Engineering a nanobody against the calponin-homology domain of sperm flagellar protein 1

The surface covered by this nanobody is a patch of helices and adjoining loops on the calponin-homology domain of Xenopus laevis sperm flagellar protein 1. Valine, leucine and proline side chains lie there among polar and charged neighbours.

Target sequence: EETMQELYTWVDTIPLSRPKRNIARDFSDGVLTAELVKFYFPKLVEMHNYVPANSTTQKLSNWTILNRKVLSKLSFSVPDDVIRKIVQCSPGVVELVLNTLRQKIEEKQ

Starting nanobody: QLQLVESGGGLVQAGGSMRLSCAASRNVSDMLMGWHRQAPGKQRELVAKIFSGFTLYADSVKGRFTISRDNTKNTVYLQMNSLKVEDTAVYYCAATDLDTGDKYWGQGTQVTVSS

In silico complex, binder last:
């Protein structure tokens, strides 16, 4: 989607451990989101809390910990229904969260 | 099986405001809702989308347009402020089923911004 190019350009400026083409799948476990925040605020994020995952249970755990330990310090959280859609790789959902994350990062800087 | 009907379009002076509505034929609280537009001779482009309170806007409309929804009325809105001639287009309501990926479109409503 053309509107997503700004978001994708922003994500591409950040050195992530997984260079992926499918943003919904690649961000579904929460680990890359944690890496994004660590890039801007290294002291807010302890990466050992986030385990790369293929299982639904571990993906949900990563997002729950991310909400509690990281996103709350950026003044937002992701509701459980949204997390479930992210973990399921639903099209277009994680991009909305990443867009909000970008805004919250800019506000904190 | 899902019908989307837009309303609220028309003629408006540059600098003015207009509110579009999109009525859904059934509950759409679990769907990704959005507005797209198509100007003459151009491809359809995303204007805004919303799911569970999270929003995303095209750069050309940021700060001027606001998407919102009322799930009790199965309705999605687009508040358009500080309208420009460049905003002239047919505006379409869209819904995406987040489980299947299926996309549904309304028939569109014309917005014309005169200088």
């Amino acid at each position: 989607e053309e509107t997503m190019q700004e978001l994708y350009t922003w994500v591409d400026t950040i050195p992530l451990s997984r260079p992926k083409r499918n943003i919904a799948r690649d961000f579904s476990d929460g680990v890359l989101t944690a890496e994004l925040v660590k890039f801007y605020f290294p002291k807010l994020v302890e990466m050992h809390n986030y385990v790369p995952a293929n299982s639904t249970t571990q993906k949900l755990s990563n997002w729950t910990i991310l909400n509690r330990k990281v996103l709350s310090k950026l003044s937002f959280s992701v509701p459980d229904d949204v997390i479930r859609k992210i973990v399921q790789c639903s099209p277009g959902v994680v991009e909305l969260v990443l867009n909000t994350l970008r805004q919250k990062i800019e506000e904190k800087q | 099986q899902l019908q989307l009907v837009e309303s609220g379009g028309g003629l408006v002076q540059a600098g003015g405001s207009m509110r579009l509505s999109c009525a859904a034929s059934r509950n759409v609280s679990d769907m990704l809702m959005g507005w797209h537009r198509q100007a003459p001779g151009k491809q359809r482009e995303l204007v805004a989308k919303i799911f569970s309170g999270f929003t995303l806007y095209a750069d050309s409309v940021k700060g001027r347009f606001t998407i919102s929804r009322d799930n009790t009325k199965n309705t999605v809105y687009l508040q358009m402020n500080s309208l420009k001639v460049e905003d002239t287009a047919v505006y379409y309501c869209a819904a995406t089923d987040l489980d299947t990926g299926d996309k549904y479109w309304g028939q569109g409503t014309q917005v014309t911004v005169s200088s």

Residues are numbered sequentially along each chain, not by an antibody scheme. At the outset, the nanobody's second binding loop, CDR2, lies against target Val82, Val93 and Leu96. CDR3 meets target Lys85 and Ser90, and CDR1 touches target Gly92. All structures here are computed, and each effect on binding is a prediction drawn from the modelled interface, not a measurement. Every step mutates the current lead, initially the starting nanobody, and is judged against it.

1. Leu98→Thr in CDR3 leaves predicted binding about the same. Leucine rests against target Lys85, Ser90 and Val93. Threonine gives up the packing on Ser90 but keeps the backbone hydrogen bond to it and adds a hydrogen bond to Lys85. The polar contact may offset the lost packing, and the current lead stays.

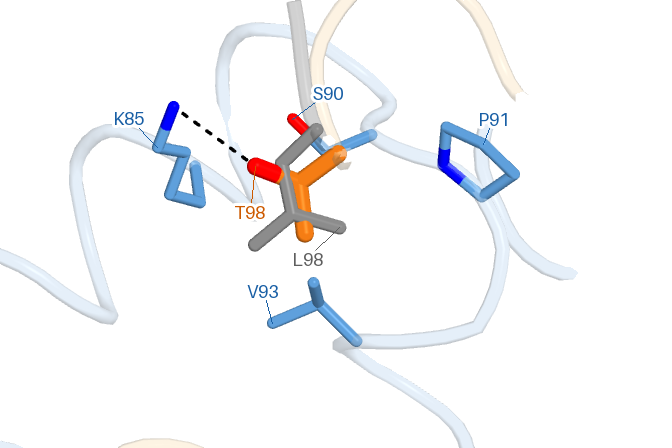
Leu98→Thr beside target Lys85, Ser90 and Val93, with the old side chain gray, the new one orange and target residues blue. Only one of the repeated predictions is pictured each time, with dashes for its possible hydrogen bonds; a bond that most other predictions lack is treated as absent in the text.

2. Leu32→Val in CDR1 and Tyr57→His in CDR2 together bring a large predicted loss. Leu32 packs against target Gly92 and Tyr57 grazes target Thr3, whereas neither replacement holds a contact. Binder Leu98 also loses its backbone hydrogen bond to target Ser90. The smaller side chains may fall short of the surface, though their effects cannot be separated.

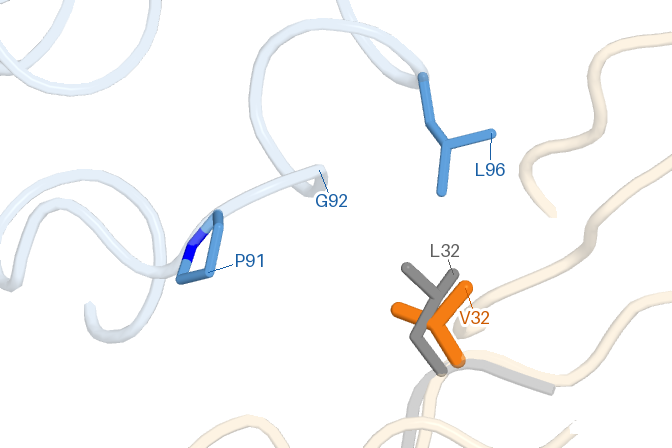
Leu32→Val near target Pro91, Gly92 and Leu96.

3. Leu98→Tyr is predicted to destabilize the complex. Tyrosine keeps leucine's packing partners and reaches target Pro91, hydrogen bonding to its backbone. However, the backbone bond to target Ser90 disappears, as does the contact of binder Leu32 with target Gly92. The ring may be too bulky to sit well against this loop.

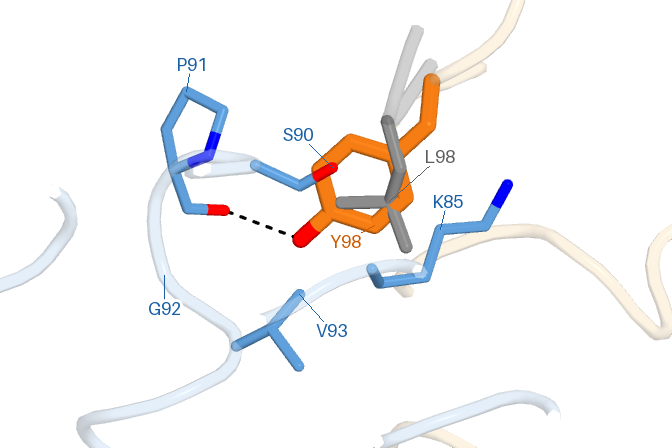
Leu98→Tyr with target Lys85 and Ser90 through Val93.

4. Combining Lys49→Phe in CDR2 with Leu98→Ser gives a large predicted loss. In the current lead, Lys49 lies against target Leu96, presumably through the hydrocarbon part of its side chain, while Leu98 covers target Val93. The variant cannot be placed reliably on the target, so its contacts offer no explanation.

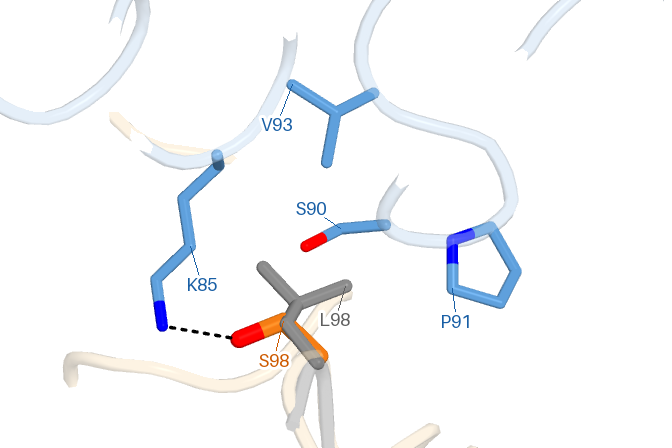
Leu98→Ser near target Lys85, Ser90 and Val93.

5. Phe54→Tyr in CDR2 produces a predicted loss. Phenylalanine occupies a largely nonpolar patch formed by target Phe76, Pro79, Val82, Leu96, Val97 and Thr100. Tyrosine hydrogen bonds to the backbone of target Ser77 but leaves Phe76 and Thr100. Stripping water from a hydroxyl costs energy, which this particular bond may not repay.

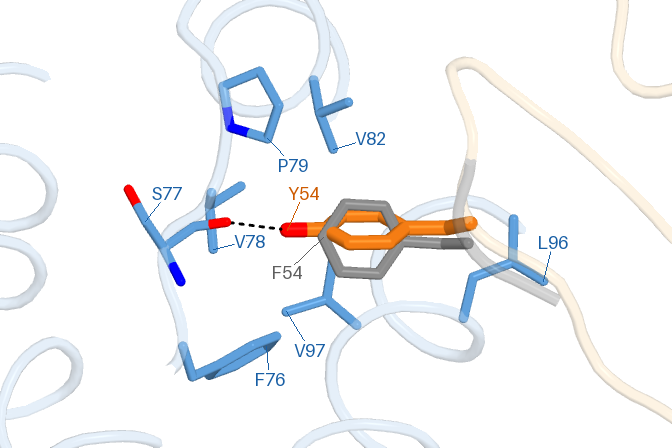
Phe54→Tyr among target Phe76, Ser77, Pro79, Val82 and Leu96.

6. Phe51→His and Gly53→Asp in CDR2, with Gly101→Leu in CDR3, are predicted to destabilize the complex greatly. Phe51 spans target Val82, Lys85 and Val93, but the more polar histidine retains only Val82. Asp53, like the glycine before it, finds no lasting partner, while Leu101 makes fuller contact with target Pro91. Poorer nonpolar coverage at position 51 is one plausible cause.

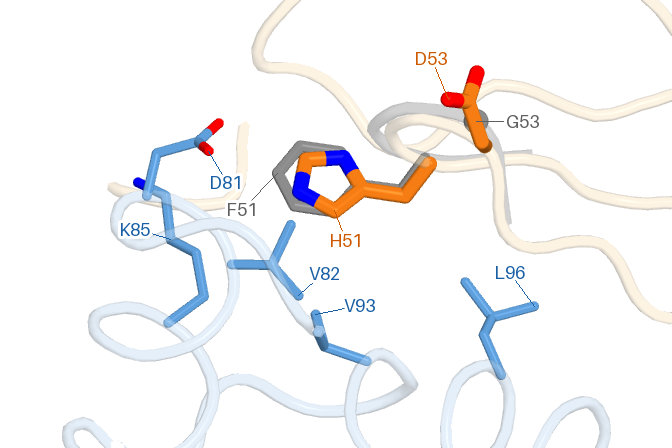
Phe51→His and Gly53→Asp near target Asp81, Val82, Lys85 and Val93.

7. Phe54→Ile yields a predicted gain, and the variant becomes the current lead. Isoleucine keeps target Pro79, Val82 and Leu96, with less reach toward Phe76, Val97 and Thr100. Elsewhere, binder Leu46 picks up target Met4 and binder Phe51 loses target Val93. The branched side chain may fit this nonpolar patch more comfortably, but the contacts alone do not explain the gain.

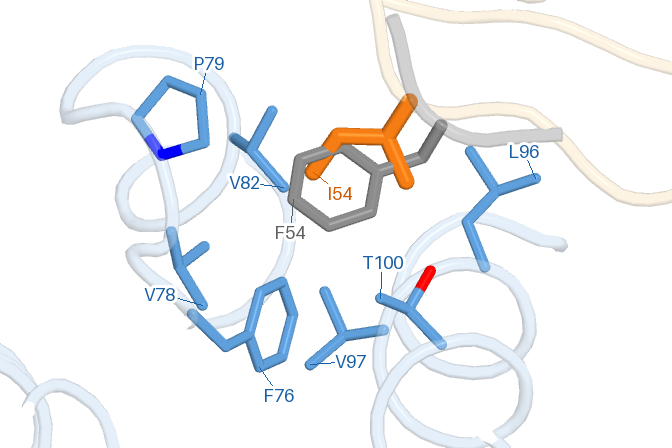
Phe54→Ile among target Phe76, Pro79, Val82, Leu96 and Val97.

8. With Lys49→Phe and Ala58→Asn, both in CDR2, the predicted loss is large. Beforehand, Lys49 contacts target Leu96 and Ala58 forms a backbone hydrogen bond to target Thr3. Afterward, no dependable arrangement of the complex emerges. Lys49→Phe also appears in step 4, which casts suspicion on it without isolating it.

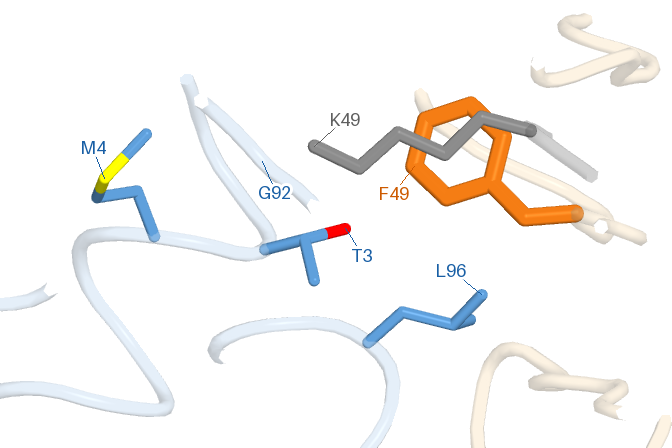
Lys49→Phe near target Thr3, Met4, Gly92 and Leu96.

9. The CDR2 pair Lys49→Thr and Ser52→Met is predicted to destabilize the complex severely. It replaces both the lysine lying on target Leu96 and the serine that hydrogen bonds to target Asp81. The variant's placement is uncertain, but threonine's shorter reach and methionine's lack of a hydroxyl could each contribute.

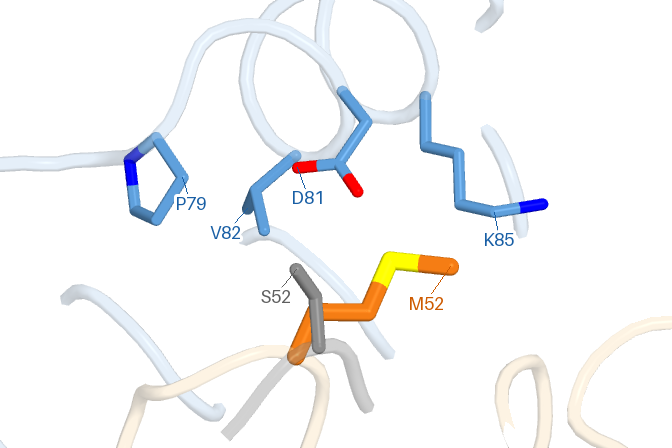
Ser52→Met near target Pro79, Asp81, Val82 and Lys85.

10. Leu98→Thr with Asp99→Tyr in CDR3 gives a predicted gain, and both mutations are carried forward. Leu98's packing and Asp99's salt bridge to target Lys85 give way to hydrogen bonds from both new residues. Thr98 still touches target Val93, although the backbone bond to target Ser90 is gone. Binder Phe51 regains Val93, and binder Leu32 reaches target Leu96. Threonine alone is neutral in step 1, so the benefit may depend on tyrosine or on the Ile54 background.

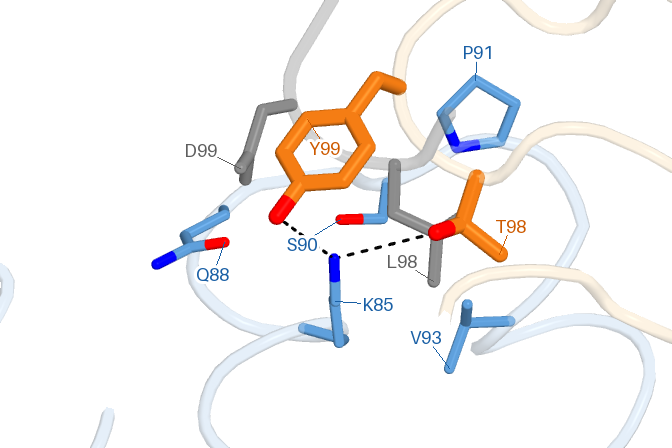
Leu98→Thr and Asp99→Tyr beside target Lys85, Gln88, Ser90 and Val93.

11. Phe51→Leu makes no appreciable difference to predicted binding and is not retained. Leucine keeps target Val82 and Val93 and exchanges Lys85 for Leu96, while binder Tyr99 loses its hydrogen bond to Lys85. This suggests that the target's valines need a nonpolar partner, though not necessarily a ring.

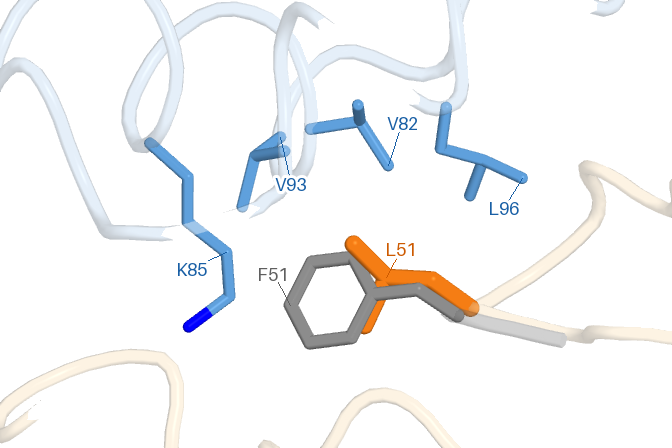
Phe51→Leu among target Val82, Lys85, Val93 and Leu96.

12. Gly53→Asp and Gly101→Pro cause a large predicted loss. The light touch of Gly53 on target Pro79 vanishes, and proline merely brushes target Pro91, as Gly101 does. Binder Phe51 and Ile54 lose target Val93 and Phe76, respectively. Glycine allows backbone conformations that other residues resist, so either mutation might distort its loop.

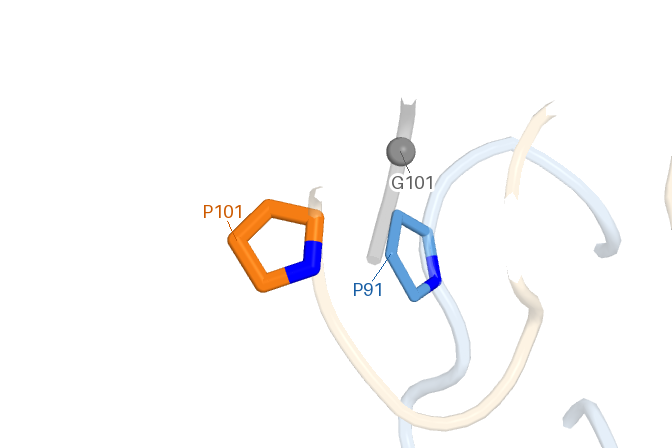
Gly101→Pro beside target Pro91.

13. Leu56→Phe in CDR2 is predicted to be roughly neutral, so the current lead stands. Both side chains lie on target Asn99 and Gln103, but only leucine also covers Leu96. Binder Asp59 gains a hydrogen bond to Gln103, while binder Asp30 loses a salt bridge to target Lys85. These changes may cancel.

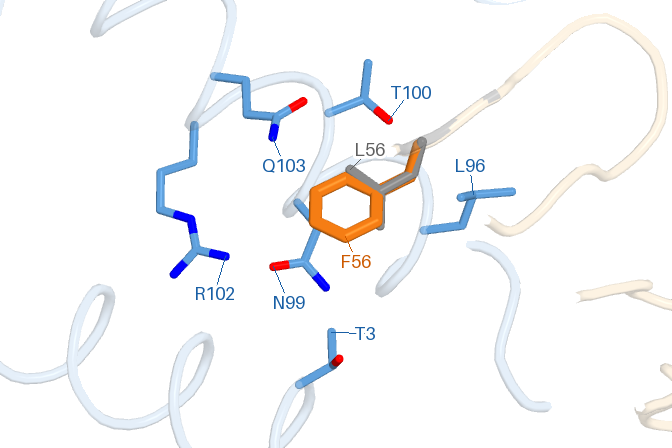
Leu56→Phe along target Leu96, Asn99, Thr100 and Gln103.

14. Together, Phe51→Leu, Leu56→Phe and Tyr57→Glu are predicted to stabilize the complex, and all three enter the current lead. Leu51 holds target Val82 and Val93, Phe56 rests on target Asn99 and Gln103, and Glu57 preserves tyrosine's backbone hydrogen bond to Gln103. Binder Asp59 gains a salt bridge to target Arg102 and a hydrogen bond to Gln103, and binder Thr98 forms a backbone bond to target Ser90. These apparently outweigh contacts lost by binder Leu32, Lys62 and Tyr99. The first two mutations are neutral singly, but Glu57 is never tested alone, so the credit belongs to the combination.

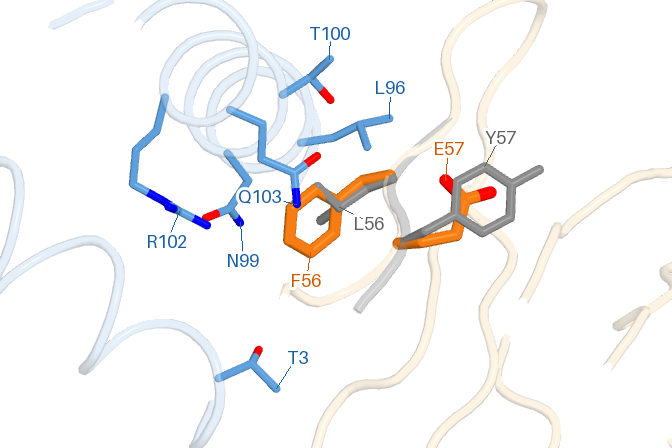
Leu56→Phe and Tyr57→Glu near target Asn99, Thr100, Arg102 and Gln103.

15. Thr98→Trp results in a predicted loss. Tryptophan packs against target Lys85 and Ser90 and keeps the backbone bond to Ser90, but forfeits threonine's hydrogen bond to Lys85 and its contact with target Val93. As with tyrosine in step 3, a large aromatic side chain seems ill suited here.

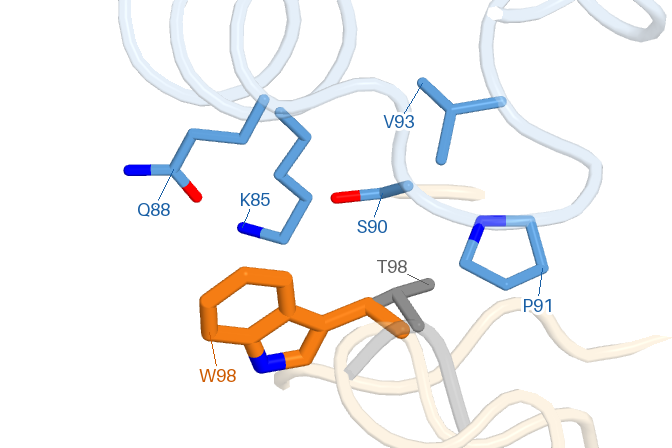
Thr98→Trp beside target Lys85, Gln88, Ser90 and Val93.

16. Leu51→Glu, paired with Thr100→Ile in CDR3, is predicted to destabilize the complex sharply. Binder Thr100 only skims target Pro91, whereas Leu51 sits on target Val82 and Val93. The variant has no trustworthy modelled position, but placing a charge against those valines is the likelier problem.

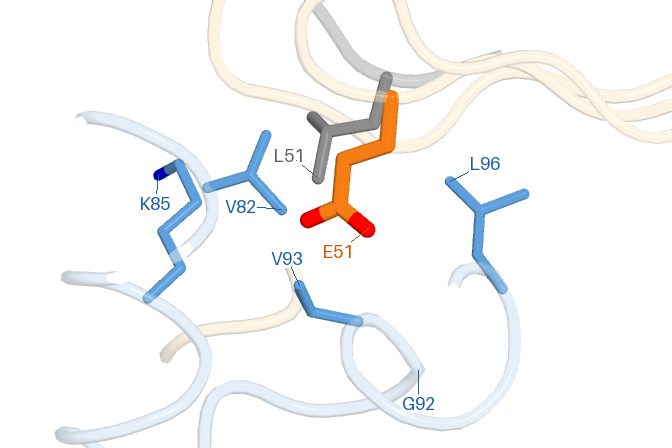
Leu51→Glu, with the variant overlaid on the current lead's pose, near target Val82, Val93 and Leu96.

17. After Ile54→Tyr, predicted binding is essentially unchanged, and isoleucine stays. Tyrosine keeps target Pro79 and Leu96, trades Val78 and Val82 for Val97 and Thr100, and hydrogen bonds to that threonine. Binder Thr55 loses its backbone bond to the same residue, while binder Phe56 packs more widely. The hydroxyl has a different partner than in step 5, suggesting that tyrosine's value depends on the surrounding sequence.

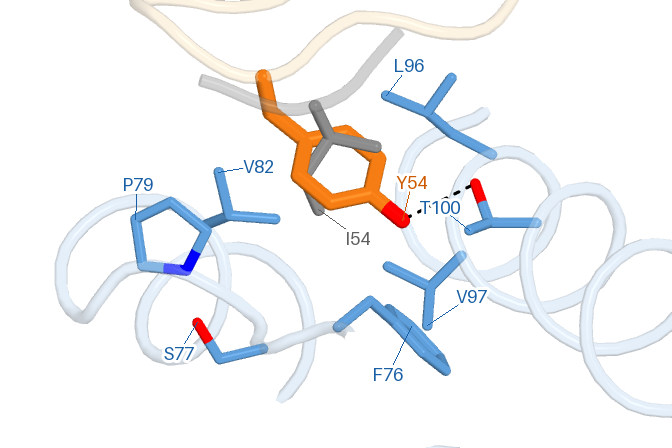
Ile54→Tyr among target Pro79, Val82, Leu96, Val97 and Thr100.

18. Leu32→Glu with Gly101→Val incurs a large predicted loss. The original residues sit at target Gly92 and, more loosely, Pro91. The new complex is too uncertain to inspect. A charge pressed against this target loop, or reduced backbone freedom in CDR3, might be responsible.

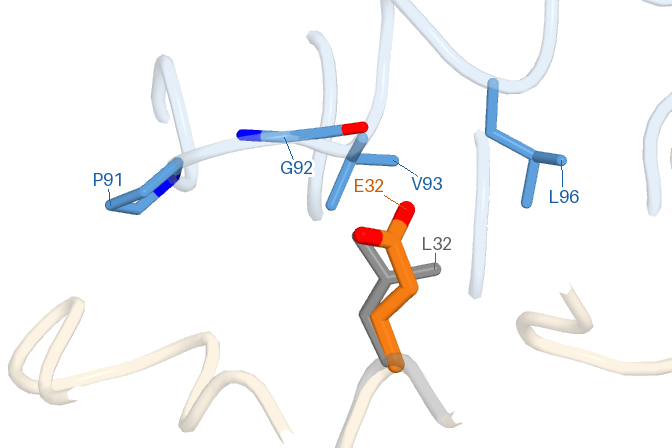
Leu32→Glu, with the variant overlaid on the current lead's pose, near target Pro91, Gly92 and Leu96.

19. Tyr99→Asp restores the starting residue with little predicted effect, leaving the current lead in place. Tyrosine now only grazes target Lys85, and aspartate does not recover its former salt bridge. Position 99 appears to contribute little in this background, whatever its part in step 10.

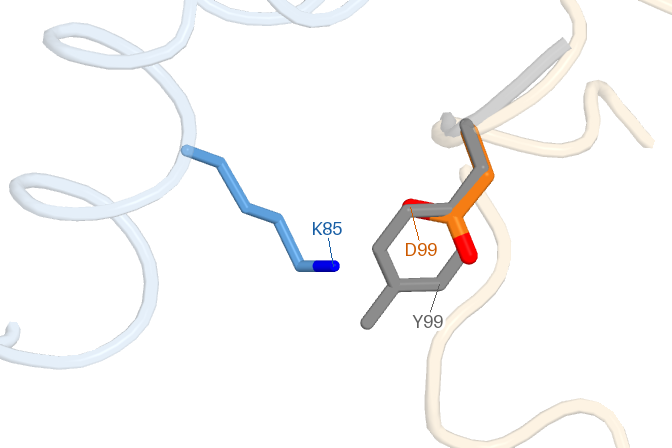
Tyr99→Asp near target Lys85.

The best design overall is the one from step 14, carrying Phe51→Leu, Phe54→Ile, Leu56→Phe, Tyr57→Glu, Leu98→Thr and Asp99→Tyr. It shows a large predicted gain over the starting nanobody, and its interface is modelled with confidence.

Final nanobody: QLQLVESGGGLVQAGGSMRLSCAASRNVSDMLMGWHRQAPGKQRELVAKILSGITFEADSVKGRFTISRDNTKNTVYLQMNSLKVEDTAVYYCAATDTYTGDKYWGQGTQVTVSS

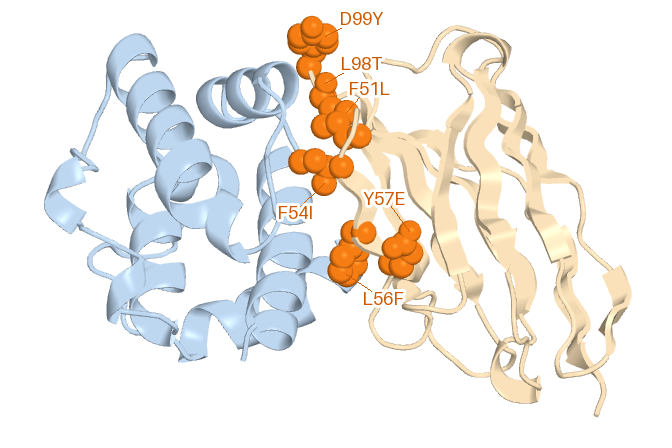
The final complex, with the target pale blue, the binder pale orange and side chains that differ from the start as orange spheres.

The predictions favor a binder that covers the target's nonpolar centre with CDR2. Binder position 51 takes leucine or phenylalanine against target Val82 and Val93. Position 54 suits isoleucine against target Pro79, Val82 and Leu96, with tyrosine comparable in the final background. Position 56 accepts leucine or phenylalanine along target Asn99 and Gln103.

Around this centre, the favored design makes polar contacts: binder Asp30 and Thr98 with target Lys85, binder Ser52 with target Asp81, and binder Asp59 with target Arg102 and Gln103. Backbone hydrogen bonds link binder positions 55, 57 and 98 to target Thr100, Gln103 and Ser90, respectively.

The predictions argue most directly against a bulky aromatic residue at binder position 98. They also favor keeping binder Leu32, Lys49, Gly53 and Gly101 and avoiding polar or charged residues at position 51, although that advice rests on mutations made only in combination.